Mutating a minibinder against a Gemella Rpn family protein

An isoleucine on a target loop, wrapped by aliphatic binder side chains, marked one end of an otherwise helical site. The target was an Rpn family recombination-promoting nuclease/putative transposase from Gemella, possibly a single domain of it, and the binder had 73 residues. All structures and binding effects were computed, and none was measured.

Target sequence: MFDELTRQQDHYWASLIYAQEEARAKGLAQGIEEGIEQGIEQGKITAIVNLVKEGIISKELGAQKLNLSEQEFELYL

Starting binder: SKAERKRRRKAFLTRKWIAAAGELGATEDVIEFVKSLDDAISPKLKKRLVKKLKKKKKRLIKKLKILKIMIAQ

Structure prediction before any mutation:
Amino acid sequence: MFDELTRQQDHYWASLIYAQEEARAKGLAQGIEEGIEQGIEQGKITAIVNLVKEGIISKELGAQKLNLSEQEFELYL
Amino acid sequence: SKAERKRRRKAFLTRKWIAAAGELGATEDVIEFVKSLDDAISPKLKKRLVKKLKKKKKRLIKKLKILKIMIAQ
């Protein structure tokens, strides 16, 4: 009876540890993916703003590339 | 603690890796955008800009490889 109860508790704790590790790994992977996407968005904004500031493309084209109104894009200039 | 310092180093390097990966993706997107410009820039300027951006892309790829090695240590 005590051996069986201890064995059930060990199985339960192993299952919880496994589930916790899976959740942690998923959360870490999600955080990495979100960080990369955020970096892509920020890098795109910087590059497009620079092309507009250098006169290479128009403000309208820059705003269009970033899916912003010209008013919103103006805030980066 | 030694374990805490190792964890902090790995977290720091991972954050640098994430930033470089984002910058690489942004650089790739900007390359395609510049290539799609027909009337907005001269062909000579387009070629120079794409070449400069491709050099940046290559540097970022090398940086990512180095950071992966450092993170694994």

The binder's first helix lay along a target surface rich in isoleucine and glycine, while its loop and second helix gathered around that loop isoleucine, Ile56.

With G22N, G25I and F33E in place, the binder was predicted to bind far worse than the starting design. In its first helix, Gly22 and Gly25 had grazed target Ile40, and Phe33 had nestled against target Ile48, Ile57, Leu61 and Lys65. The mutant had no reliable pose. A carboxylate in that largely nonpolar patch was plausibly costly, though the mutations were not separated.

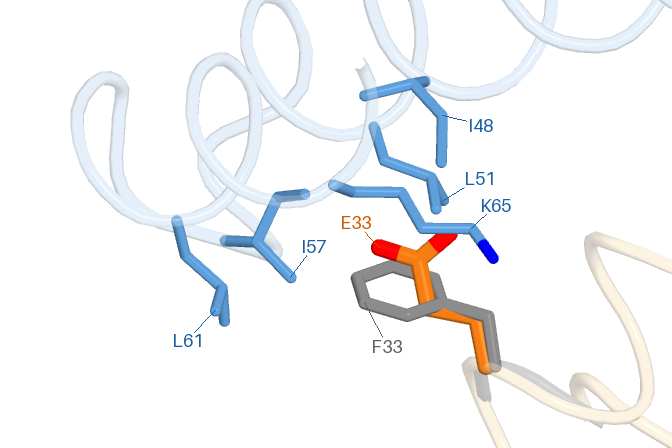
F33E laid onto the earlier pose, with the old side chain gray, the new one orange, and target Ile48, Leu51, Ile57, Leu61 and Lys65 blue. Each close-up shows one of several predicted models, with close polar atoms joined by dashes; the text goes by what most predictions agree on, which may be fewer bonds.

A26L and V30L greatly weakened predicted binding. On the binder's first helix, Ala26 had fitted against target Ile40, Gly43 and Lys44, and Val30 against target Ala47. The mutant could not be placed confidently. Small residues let helices approach closely, so the leucines may have held them apart.

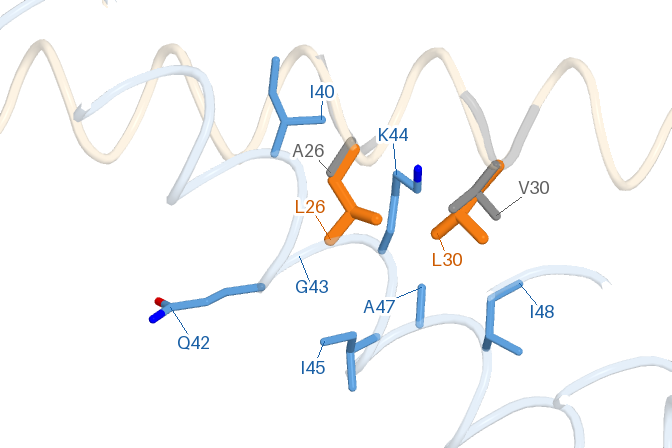
A26L and V30L laid onto the earlier pose, near target Ile40, Gly43, Lys44 and Ala47.

With G22L, G25W and L37V, the modelled binder engaged the target far worse than the starting design did. Both binder glycines had lightly touched the target helix, and loop residue Leu37 had brushed target Ile57 and Leu61. No dependable complex emerged, perhaps because the glycine positions lacked room for bulky groups.

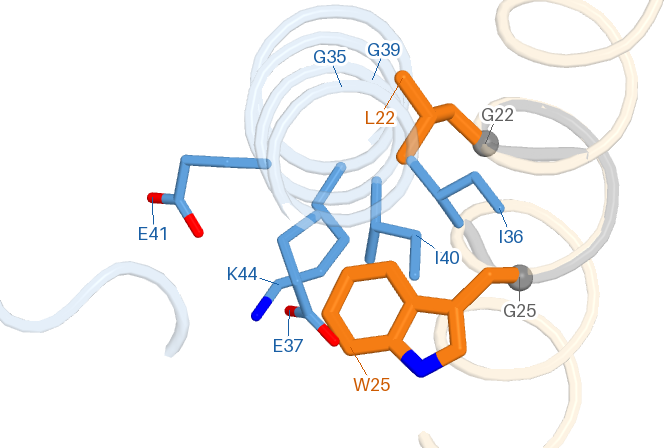
G22L and G25W laid onto the earlier pose, near target Ile36, Gly39 and Ile40.

Next, G22D was examined alone, and predicted binding was greatly diminished. Binder Gly22 had skimmed target Ile36, Gly39 and Ile40, and aspartate there was enough to leave the pose uncertain. Since the mutants carrying asparagine or leucine fared similarly, crowding opposite target Gly39 seemed a likelier shared cause than charge.

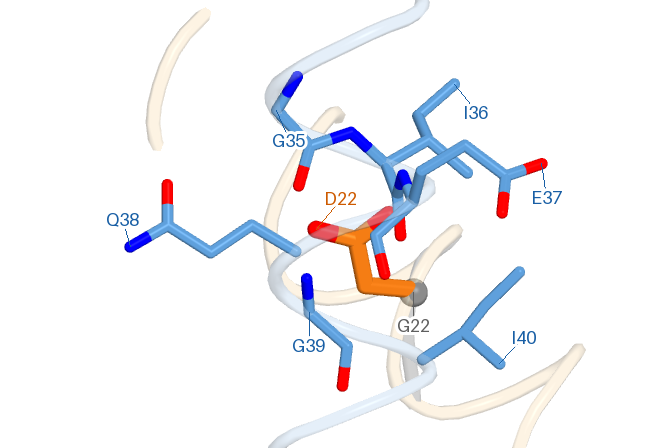
G22D laid onto the earlier pose, near target Ile36, Gly39 and Ile40.

Carrying A20V and V30L, the binder was expected to bind far worse. Its first-helix Ala20 had made no lasting contact, whereas Val30 had rested on target Ala47. This mutant also lacked a trustworthy pose. Suspicion fell on the longer side chain at position 30, although V30L again had a companion.

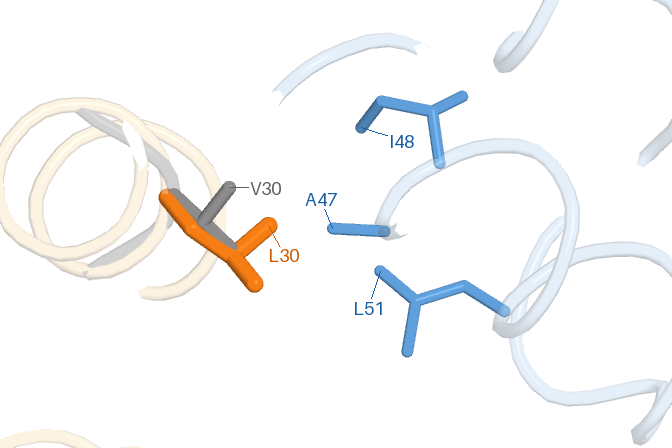
V30L beside target Ala47, Ile48 and Leu51.

G22N and L49F sharply weakened computed binding. Leu49, in the binder's second helix, had leaned on target Ile56, and the mutant's placement was unresolved. Losing binder Gly22 could have sufficed, so the effect of an aromatic ring at position 49 remained unknown.

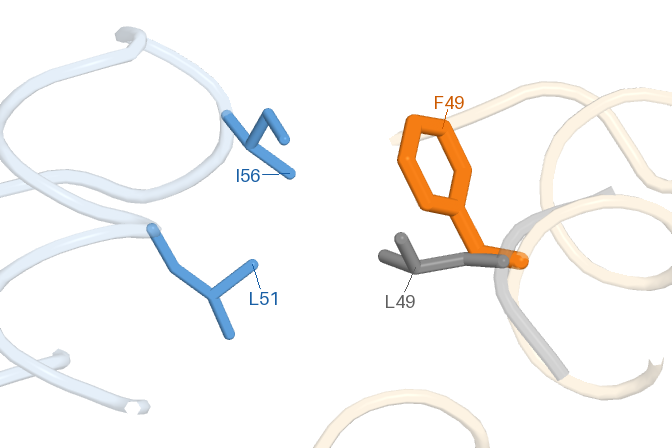
L49F laid onto the earlier pose, near target Leu51 and Ile56.

With K57E in place, the target was predicted to be engaged better than by the starting design. Neither lysine nor glutamate at this second-helix position made steady contact, so the interface did not explain the gain. Reversing a charge in a lysine-rich stretch may have eased repulsion within the binder. This mutant became the best design so far, and K57E was carried forward.

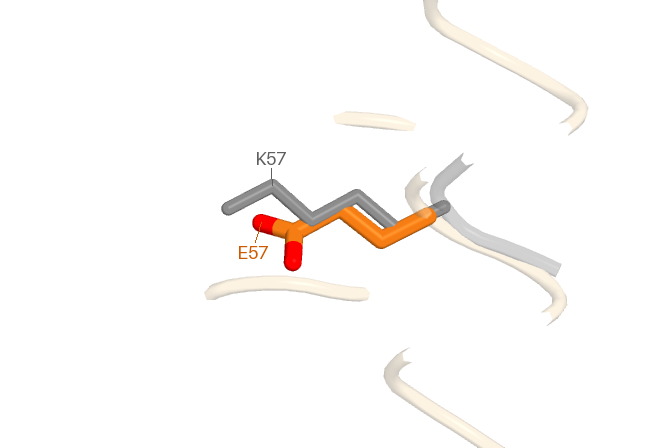
K57E, with no target residue close enough to be drawn.

A21Y and A26Q were examined on that background, and predicted binding fell steeply. In the binder's first helix, Ala21 had sat against target Ile36, and Ala26 against the surface around target Gly43. No convincing pose remained. As with A26L, added bulk plausibly obstructed a close fit, though either mutation could have been responsible.

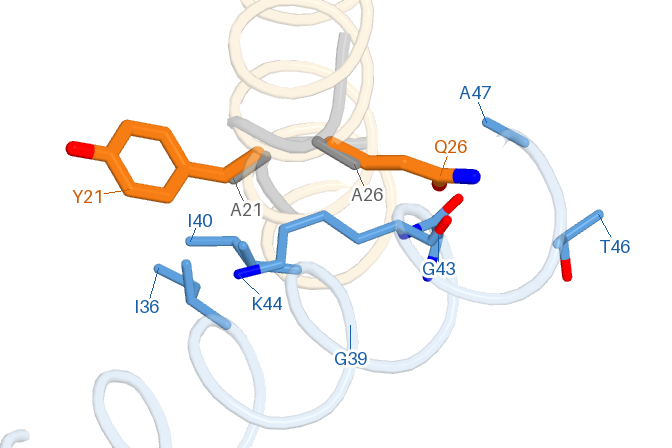
A21Y and A26Q laid onto the earlier pose, near target Ile36, Ile40, Gly43 and Lys44.

With A21L and I41V, the binder was predicted to bind far worse than the best design so far. Its Ala21 had met target Ile36, and its loop residue Ile41 had met target Ile56, but the new contacts could not be assigned. Both mutations kept nonpolar chemistry, suggesting that size and shape mattered at one or both positions.

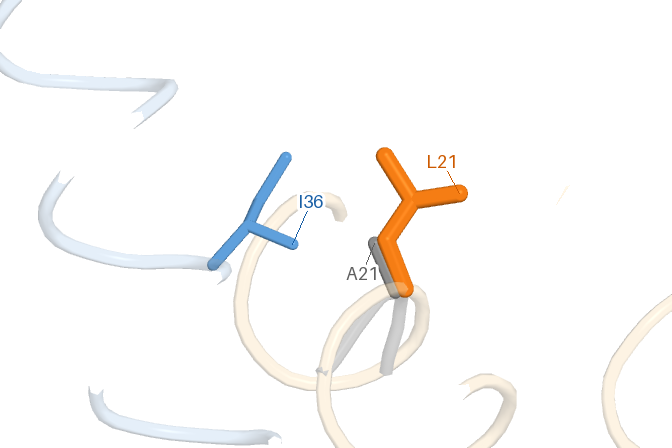
A21L laid onto the earlier pose, near target Ile36.

I18M and L49F greatly reduced modelled binding. Ile18, on the binder's first helix, had lain across target Ile32, Gly35 and Ile36, while Leu49 had covered target Ile56. The mutant found no secure placement. Flexible methionine may have filled the hollow over the glycine less well, or phenylalanine may have crowded the target loop.

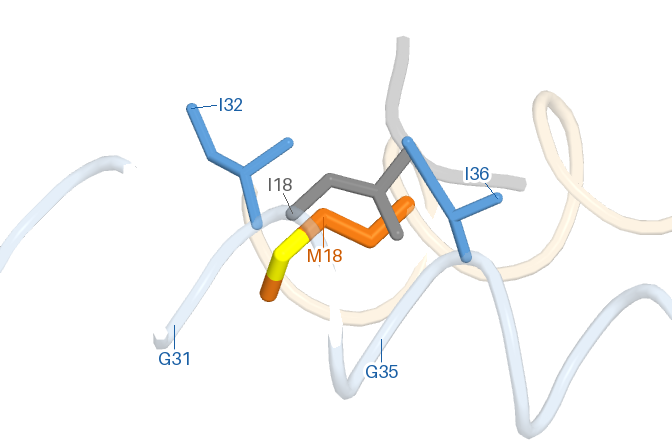
I18M beside target Gly31, Ile32, Gly35 and Ile36.

With I18N, L37I and L45M, predicted engagement was far poorer than for the best design so far. Binder Ile18 had occupied the hollow at target Gly35, Leu37 had grazed target Ile57 and Leu61, and second-helix Leu45 had pressed on target Ile56. The pose became unreliable. A polar amide between target isoleucines was a plausible liability, but its effect was not isolated.

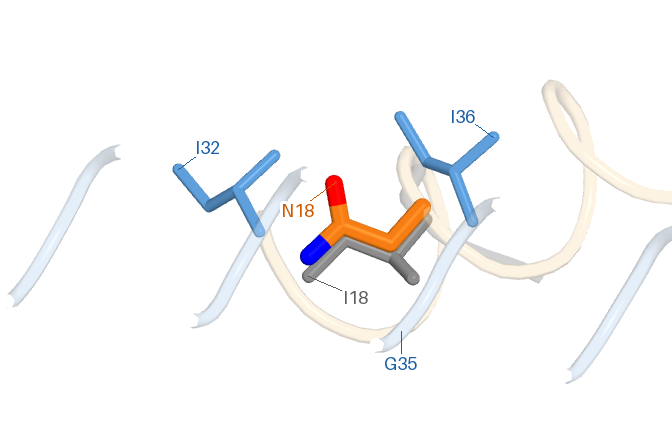
I18N laid onto the earlier pose, near target Ile32, Gly35 and Ile36.

A21L and A40P were examined together, and computed binding was diminished. Binder Leu21 kept alanine's contact with target Ile36, while Pro40 in the loop lost alanine's light touch on target Ile56 and Leu61. Binder Phe33 gained target Leu51 and binder Leu37 settled onto target Ile57, but binder Trp17 and Leu45 lost their packing against target Ile36 and Ile56, respectively. Leucine at position 21 was thus compatible with a bound pose, hinting that I41V had contributed to the earlier, larger loss.

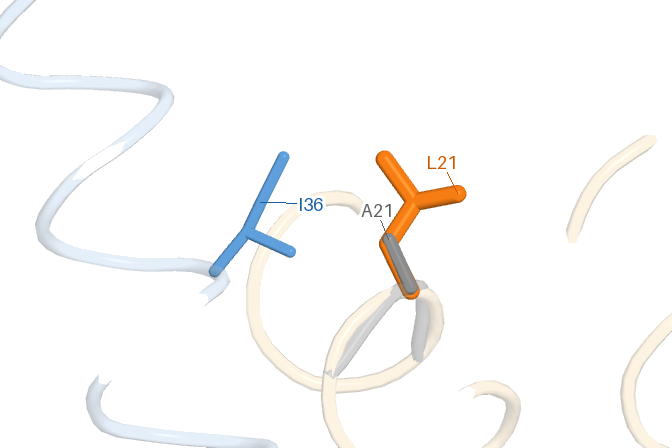
A21L beside target Ile36.

With G22F and D29H in place, the binder was expected to bind far worse. Its first-helix Asp29 had lain against target Lys44 and formed a salt bridge with target Lys65. No credible pose was obtained. Mostly neutral histidine would replace that charge poorly, though a ring in place of binder Gly22 might alone have explained the result.

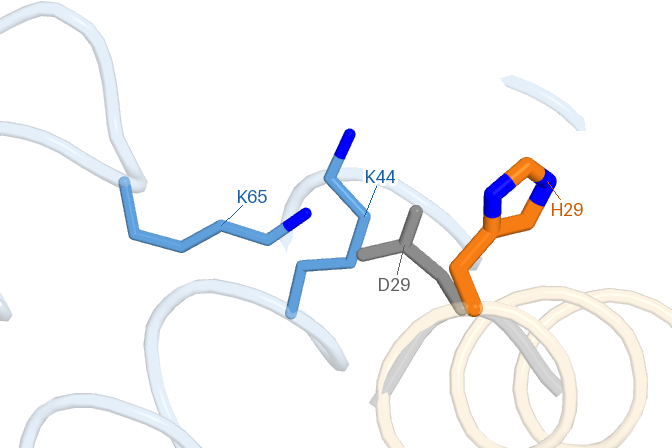
D29H laid onto the earlier pose, near target Lys44 and Lys65.

K2P, K51R and K68Q strengthened predicted binding. Binder position 2, at the start of the first helix, and positions 51 and 68, in the second, made no persistent target contact before or after, leaving the gain unexplained by contacts. Proline often suits a helix start, and lower positive charge may have helped again. All three joined K57E in the best design so far.

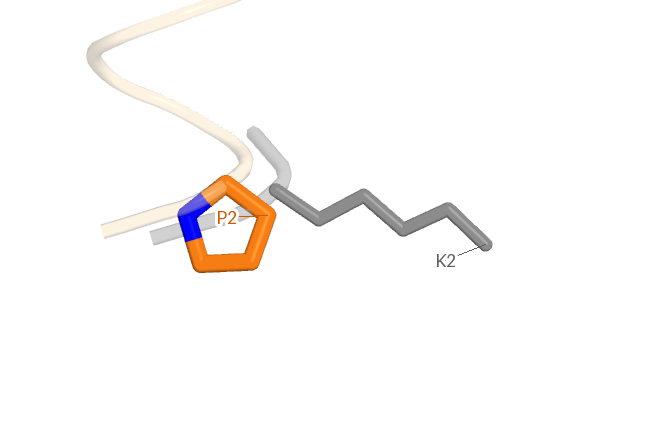
K2P, with no target residue near enough to be drawn.

With I18L and I41N, the modelled target was engaged far worse than by the best design so far. The binder's isoleucines had held opposite ends of the site, around target Gly35 and Ile56, and the mutant had no well-defined pose. Altered branching at position 18, a polar group at position 41, or both could have spoiled the packing.

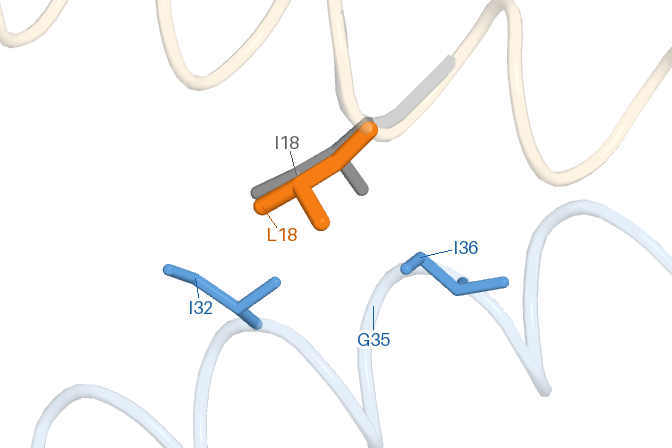
I18L laid onto the earlier pose, near target Ile32, Gly35 and Ile36.

W17Y and K44G were examined, and predicted binding was enhanced. In the binder's first helix, Trp17 had rested on target Ile36, which the smaller Tyr17 only brushed. Binder position 44, in the second helix, made no steady contact as either lysine or glycine. The contacts did not explain the gain, although removing another lysine fitted the earlier pattern. Both mutations were kept.

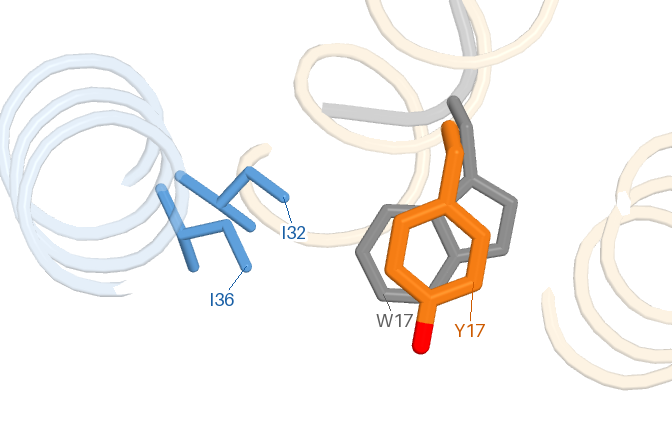
W17Y beside target Ile32 and Ile36.

The best design overall carried K2P, W17Y, K44G, K51R, K57E and K68Q. It had a confidently modelled interface and was predicted to bind far better than the start.

Final binder: SPAERKRRRKAFLTRKYIAAAGELGATEDVIEFVKSLDDAISPGLKKRLVRKLKKKEKRLIKKLKILQIMIAQ

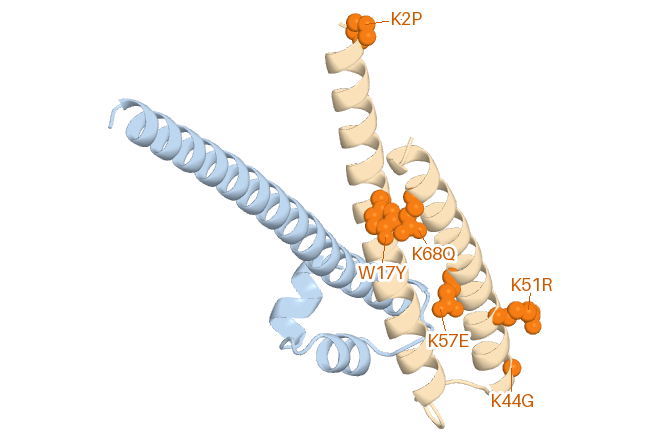
The final complex, with the target pale blue, the binder pale orange and side chains that differ from the start as orange spheres.

The predictions favored a close, mostly nonpolar fit. Along the target helix, binder Thr14 met Ile32, binder Ile18 covered Ile32, Gly35 and Ile36, and the binder's small Ala21, Gly22 and Ala26 appeared to permit a close approach. Binder Asp29 supplied a negative charge for target Lys65, and aromatic Phe33 filled the patch of target Ile48, Ile57 and Leu61, with binder Leu37 alongside. The binder's aliphatic Ile41, Leu45 and Leu49 enclosed target Ile56.

Replacing binder Gly22 was the most clearly disfavored change. Combined mutations also argued against enlarging binder positions 21, 25, 26 and 30, reshaping Ile18, or putting polar groups on the nonpolar patches. Every predicted gain left those core residues intact and lowered the binder's positive charge away from the interface, though only K57E showed that benefit on its own.